# Substitutions in a nanobody against an EfeO-type cupredoxin-like protein

The target is an EfeO-type cupredoxin-like domain-containing protein from Ignavibacteria.

Target sequence, possibly one domain of the full protein: MKNLIFVFSFFFFSGMLYAQADTTIILNEDVENFAVPEELEIEVGKTVKFMTTGAEFRILILDAFDIFENEDSNVTIDLNSDSPESAIYKLKKRATSIEKIYFIFCITNNTWIEAPPRIVLNAAR

Starting nanobody, numbered sequentially rather than by an antibody scheme: QVQLVESGGGLVQAGGSLRLSCAASGYTLSIFMAGWFRQAPGKEREGVAAMMPVVGFTLYADSVKGRFTISRDKGKNTVYLQMDSLKPEDTATYYCAALVQIGSNDYENHWGQGTQVTVSS

All structures and binding outcomes here are computed predictions, not experimental measurements.

Trial 1. We evaluate M33L+L59N, and this binder is predicted to bind far more strongly than the starting design. In CDR1, M33 lies against the target's F103 and F105, whereas L33 lies against F105 and W112. In CDR2, L59 offers only nonpolar contact with F105. N59 keeps that contact and adds hydrogen bonds to the target's N110 and to the backbone of its I107. Nearby, the binder's V48 gains a backbone hydrogen bond to N110, and its M52 and F57 reach the target's R58 and I107 respectively, while its A50 loses W112. An amide plausibly suits this polar border of an aromatic patch, though the trial cannot divide the credit between the substitutions. Both enter the template, the best design so far, on which each following trial is built.

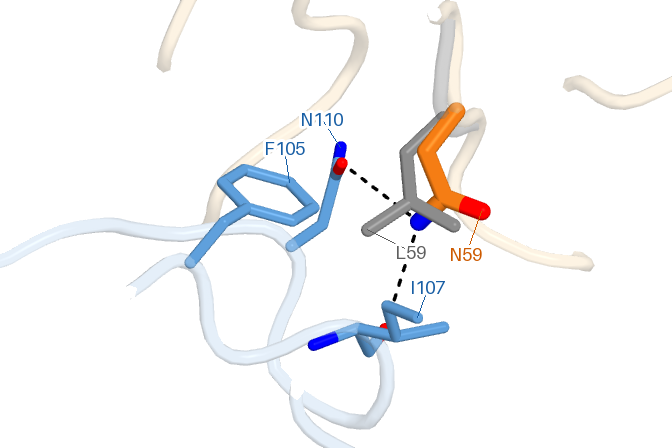
L59N beside the target's F105, I107 and N110, with the old binder laid onto the new pose; in the close-ups the old side chain is gray, the new one orange and the target's residues blue. Each close-up shows one of several predicted models, with close polar atoms joined by dashes; the text follows the consensus of the predictions, so the two can differ.

Trial 2. F32I is worth a look, because it improves predicted binding over the template. F32, in CDR1, touches the target's L62 and F103, while I32 touches only F103, so the better design has lost a contact. The compact, β-branched isoleucine may fit against F103 more comfortably than a second ring does, but the contacts alone do not explain the gain. F32I is carried forward.

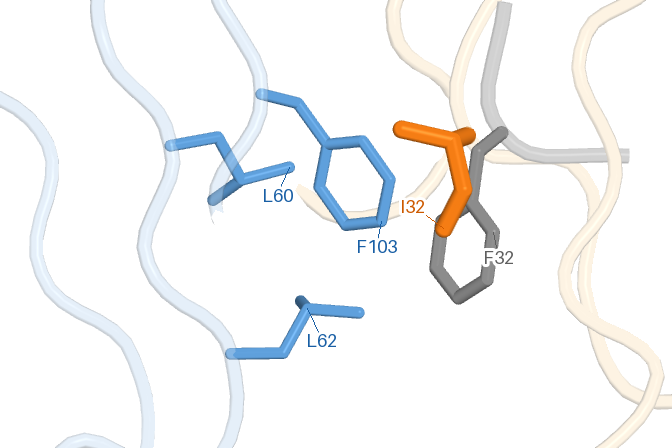
F32I with the target's L60, L62 and F103.

Trial 3. According to the prediction, the T28I+F57Y variant binds the target better than the template. Neither threonine nor isoleucine at CDR1 position 28 makes a lasting contact with the target. In CDR2, F57 rests against the target's R58, F105 and I107, and Y57 keeps the first two. The binder's Y107, in CDR3, also gains contact with the target's I101. Tyrosine preserves a ring that can lie along an arginine, and its hydroxyl may suit a partly exposed site. An indirect effect of I28 on the loop is also possible, so neither gets sole credit. Both join the template.

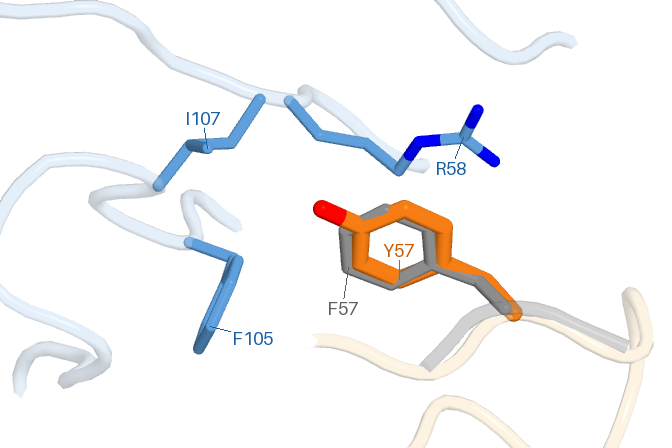
F57Y with the target's R58, F105 and I107.

Trial 4. With N59V+N105W, the binder is expected to bind more weakly than the template. V59 still touches the target's F105, but its side chain cannot form the hydrogen bonds that N59 makes to I107 and N110. The binder's V48 also loses its bond to N110, and its Y57 loses F105. In CDR3, N105 rests on the target's I101, whereas the much larger W105 only grazes I98, E99 and I101. The missing hydrogen bonds are a likely cause, although the tryptophan may contribute. Neither substitution is kept.

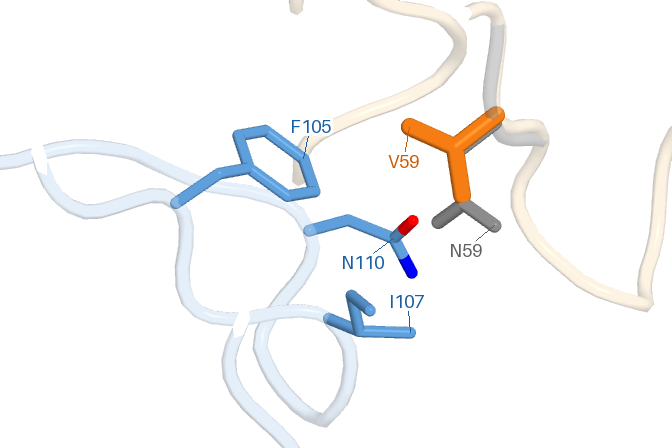
N59V with the target's F105, I107 and N110.

Trial 5. L33F is instructive, because it leaves predicted binding about where it is. Like L33, F33 touches the target's F105 and W112, and it also reaches F103 and I104. The binder's N109 gains a hydrogen bond to the target's E114, while its V55 loses contact with T76. The site evidently has room for a ring, but touching more residues brings no clear benefit, perhaps because leucine already covers the surface that matters. The template keeps L33.

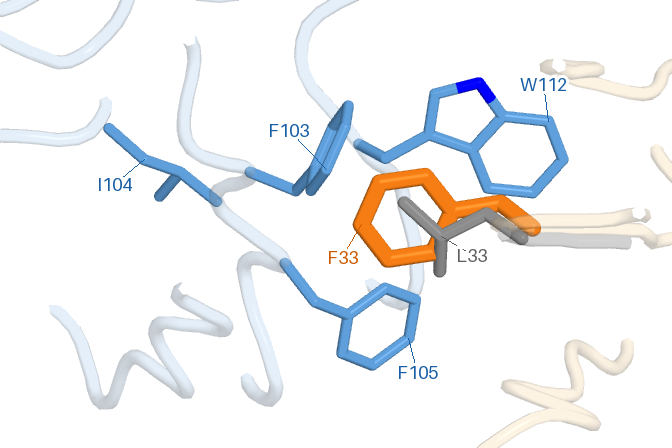
L33F with the target's F103, I104, F105 and W112.

Trial 6. According to the prediction, the L33I+M52F variant binds worse than the template. I33 retains the target's W112 but loses F105. In CDR2, M52 lies across the target's R58 and L60, while F52 keeps R58 and trades L60 for F105. The binder's V55 again loses T76. Isoleucine branches closer to the backbone than leucine and may span the two aromatic residues less well, and a rigid ring may not follow the surface as methionine does. Either could account for the decline, and both are dropped.

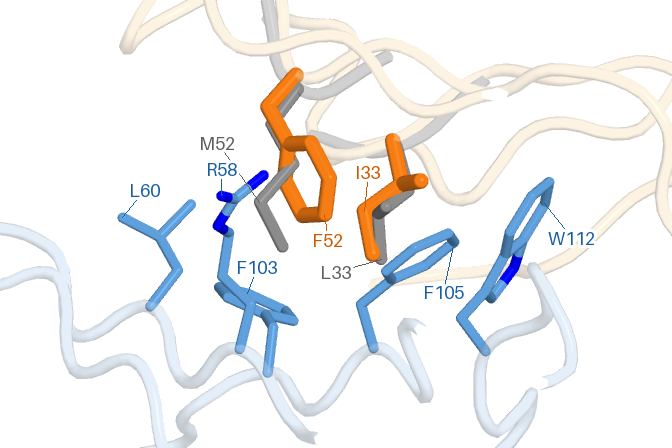
M52F and L33I with the target's R58, L60, F103, F105 and W112.

Trial 7. We evaluate N105Y, and this binder is predicted to bind about as strongly as the template. The binder's N105 touches the target's I101, but Y105 settles against no target residue. Since losing that contact costs little, this CDR3 position probably contributes little to the interface. The template is unchanged.

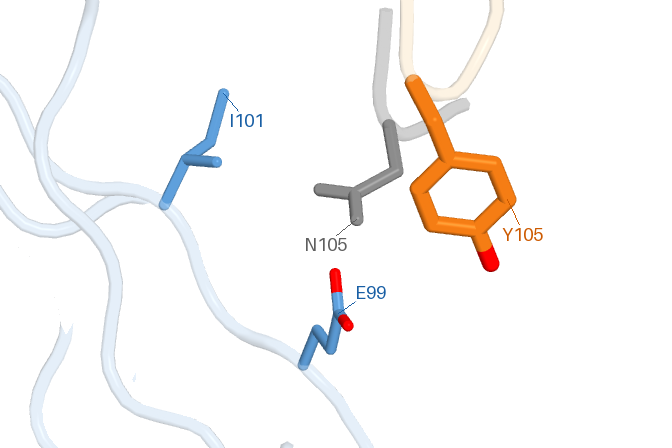
N105Y with the target's E99 and I101.

Trial 8. N105R deserves a look, because it hardly moves predicted binding. R105 gives up the contact with the target's I101 and forms no lasting salt bridge, even with the target's E99 nearby. The binder's V48 loses its hydrogen bond to N110 and its L99 loses contact with P116, so neither interaction seems essential alone. As with tyrosine, a longer side chain at position 105 finds no useful partner, and N105 stays.

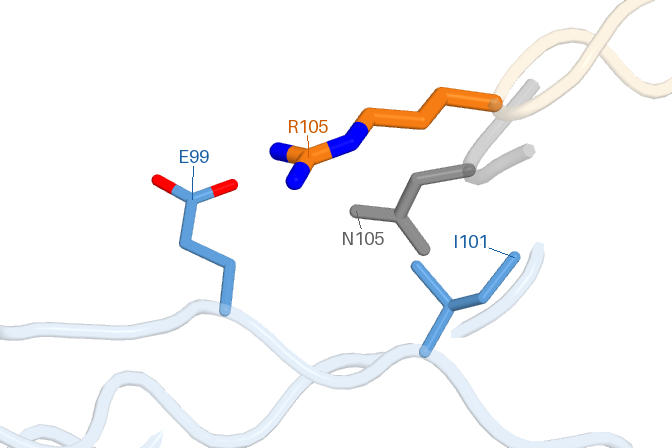
N105R with the target's E99 and I101.

Trial 9. According to the prediction, the L99S variant binds worse than the template. L99, in CDR3, sits against the target's F103 and P116, while the small, polar serine only brushes F103 and W112. Other binder residues pick up contacts, I32 and Y107 with the target's L62 and L33 with its F103, but these do not compensate. With only one substitution made, the reasonable inference is that position 99 needs nonpolar bulk to cover this hydrophobic surface. L99 is retained.

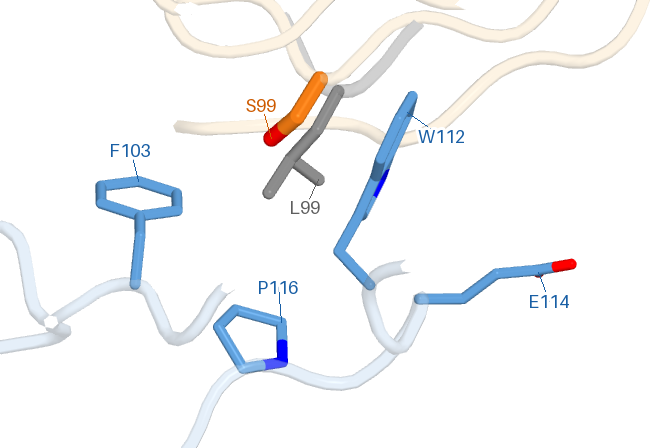
L99S with the target's F103, W112, E114 and P116.

Trial 10. With N59L, the binder is predicted to bind far more weakly than the template. L59 touches the target's F105 and I107 but cannot hydrogen bond to the I107 backbone or to N110. The binder's L33 and Y57 both lose F105, and its V55 loses T76. This trial reverses one half of trial 1 and so isolates the value of N59. Leucine and asparagine are similar in size, which suggests that the amide is what matters, both for its own bonds and for holding its neighbors against F105. The template keeps N59.

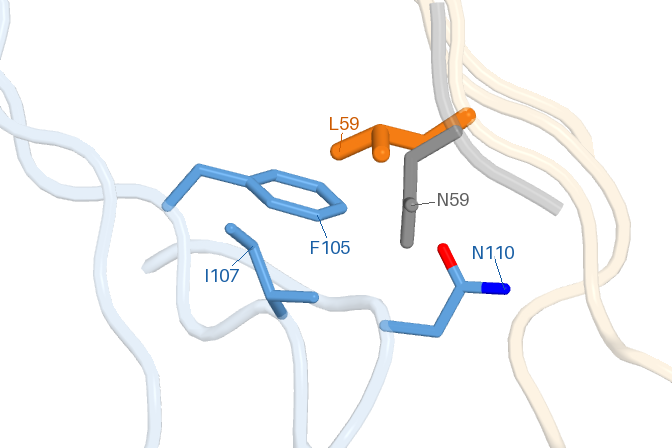
N59L with the target's F105, I107 and N110.

Trial 11. L33R+Y57M is worth examining, because it severely impairs predicted binding. In the template, L33 touches the target's F105 and W112, and Y57 touches R58 and F105. The variant has no reliably modelled position on the target, so its new contacts cannot be described. Burying a charge at the nonpolar site around position 33 is likely to be costly, and methionine removes the ring beside R58, but the two effects cannot be separated. Both substitutions are discarded.

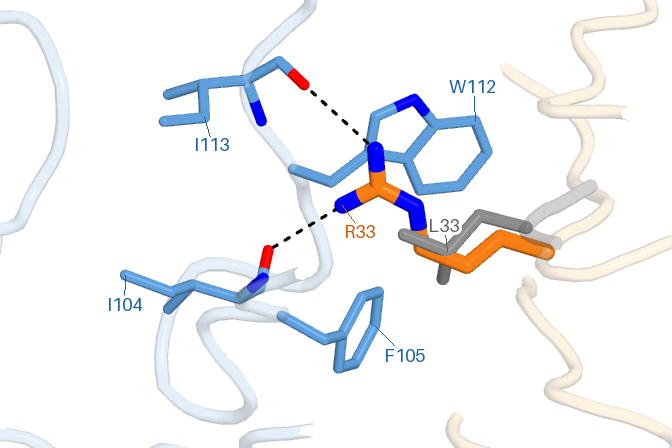
L33R with the target's I104, F105, W112 and I113.

Trial 12. According to the prediction, the A98E variant binds much as the template does. At this position near the start of CDR3, alanine and glutamate alike make only glancing contact with the target's W112. The side chain probably points away from the tightly fitted part of the interface, where added length and charge can be tolerated without helping. A98 stays.

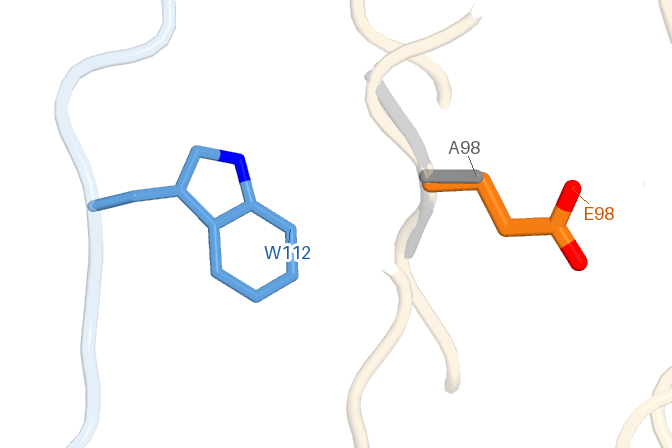
A98E with the target's W112.

Trial 13. We evaluate G35N+A50G, and this binder is predicted to bind far more weakly than the template. G35, in CDR1, hardly meets the target's W112, whereas N35 presses against it and hydrogen bonds to the backbone of N110. In CDR2, A50 touches the target's F105, but G50 only skims F105 and N110. The binder's N109 also gains a hydrogen bond to the E114 backbone. Despite these new bonds, asparagine may crowd the space that W112 occupies, or losing the alanine methyl may leave a gap beside F105. Neither substitution is carried forward.

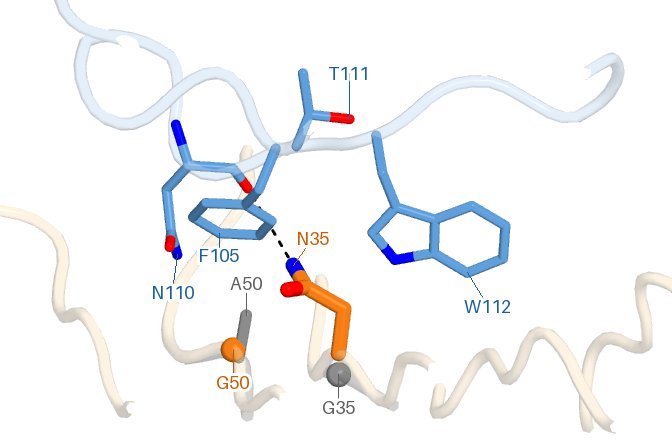
G35N and A50G with the target's F105, N110, T111 and W112.

Trial 14. I32L+N109S merits attention, because it weakens predicted binding relative to the template. L32 keeps the contact with the target's F103 and adds L62, the same pattern that F32 shows. In CDR3, N109 hydrogen bonds to the target's W112 and lies against E114. S109 stays against E114 but bonds to its backbone in place of W112. The result agrees with a preference for isoleucine at position 32, although the shorter side chain at 109 could equally be responsible. The template is unchanged.

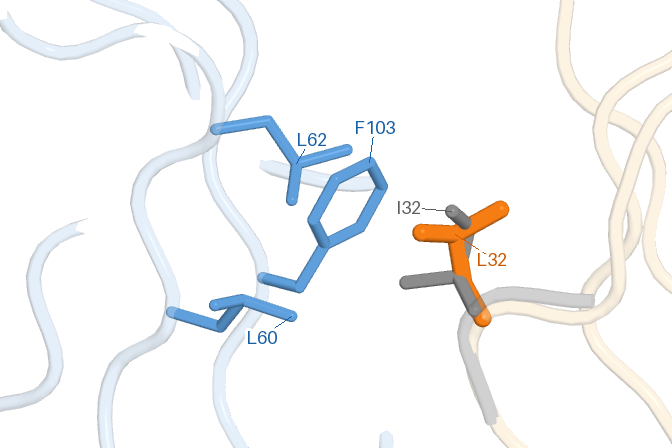
I32L with the target's L60, L62 and F103.

Trial 15. According to the prediction, the I32T+Y57D variant binds worse than the template. T32 still touches the target's F103, though with a smaller, more polar side chain. D57 stays against the target's R58 and forms a salt bridge with it, but loses the contact that Y57 makes with F105. The binder's V55 also loses T76. An exposed salt bridge often yields little, because both charges must shed water, and here it may not repay the nonpolar surface lost at the two positions. Both substitutions are dropped.

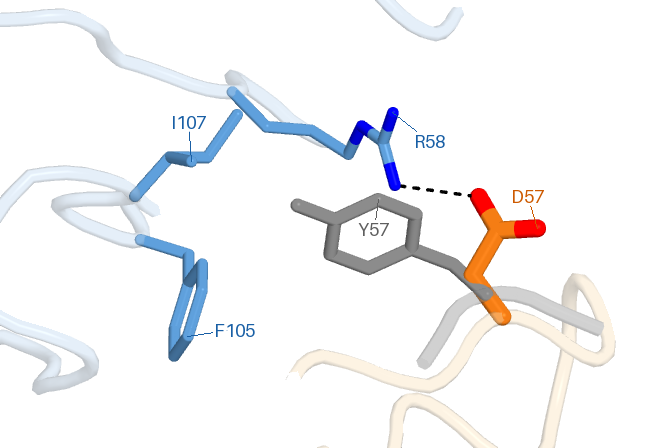
Y57D with the target's R58, F105 and I107.

Trial 16. With N109K, the binder is expected to bind about as strongly as the template. Where N109 hydrogen bonds to the target's W112 and touches E114, K109 touches both, bonds to the W112 backbone and forms a salt bridge with E114. The binder's A50 gains contact with W112, its L99 shifts from P116 to I113, and its Y107 reaches P116. However, its V48 and N59 both lose their hydrogen bonds to N110. Gains and losses appear to cancel, and N109 stays.

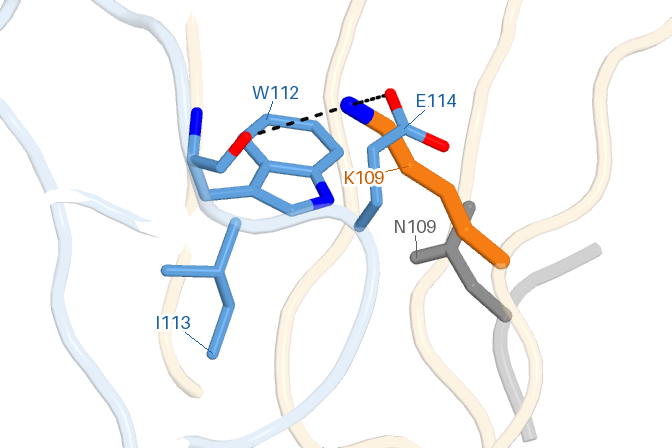
N109K with the target's W112, I113 and E114.

Trial 17. M52I+N59I is worth a look, because it greatly impairs predicted binding. I52 keeps the target's R58 but loses L60, which the binder's V54 now touches. I59 keeps F105 but makes neither of the asparagine's hydrogen bonds. The binder's L33 and Y57 lose F105, and its V48 loses the bond to N110. Much of this repeats trial 10, making position 59 the likelier cause, though M52I may add to the loss. Neither is kept.

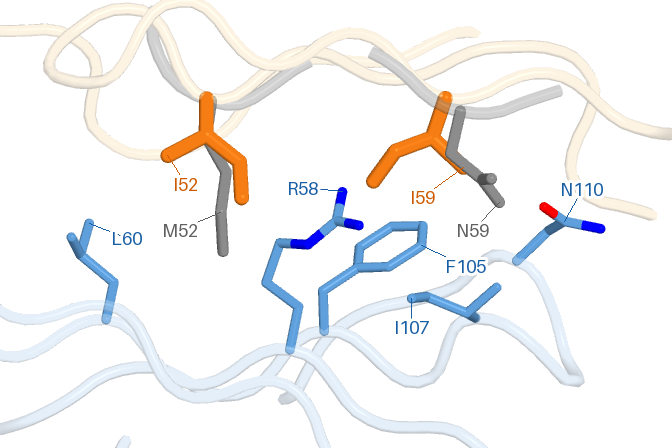
N59I and M52I with the target's R58, L60, F105, I107 and N110.

Trial 18. According to the prediction, the S104P variant binds about as well as the template. Neither serine nor proline at this CDR3 position holds a contact with the target. Proline restricts the backbone and can stiffen a loop, but any such effect brings no clear benefit here. S104 stays.

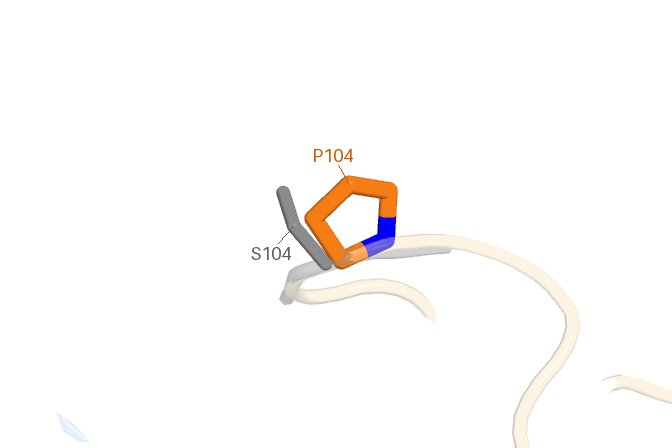
S104P, with no target residue close enough to be drawn.

The best design overall is the template reached in trial 3, carrying T28I+F32I+M33L+F57Y+L59N. It is predicted to bind far better than the starting nanobody, and its interface is modelled with confidence.

Final sequence: QVQLVESGGGLVQAGGSLRLSCAASGYILSIILAGWFRQAPGKEREGVAAMMPVVGYTNYADSVKGRFTISRDKGKNTVYLQMDSLKPEDTATYYCAALVQIGSNDYENHWGQGTQVTVSS

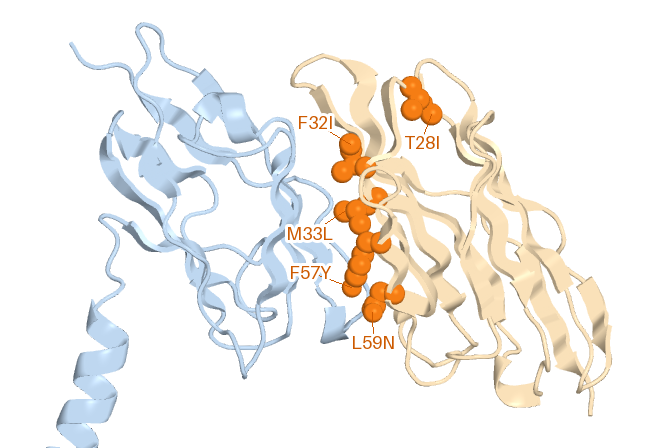
The whole final complex, with the target pale blue, the binder pale orange and the side chains that differ from the start as orange spheres.

The predictions favor a binder that covers the target's aromatic F103, F105 and W112 with well-fitted nonpolar side chains and meets the adjoining I107 backbone and N110 with hydrogen bonds. The clearest preference is for asparagine at binder position 59, since every variant with an aliphatic replacement fares worse. Its bond to the I107 backbone may matter most, as the bond to N110 disappears in trial 16 at little cost. Over the aromatic patch, the predictions favor isoleucine at binder position 32, leucine or phenylalanine at 33, and the bulk of leucine at 99.

On evidence from paired substitutions only, they also favor keeping the binder's G35 and A50 beside W112 and F105, a flexible M52 across R58 and L60, and an aromatic Y57 against R58 and F105. The framework completes the surface, with F37 against the target's T111 and W112, the G47 and V48 backbones bonded to N110, and W111 bonded to E114. Binder position 109 accepts asparagine or lysine, and the substitutions tried singly at 98, 104 and 105 make little difference.

The changes to avoid are removing the amide at 59, putting a small polar residue at 99 and, less certainly, placing a charge at 33 or giving up the ring at 57. Extra contacts and salt bridges do not by themselves improve predicted binding to this target.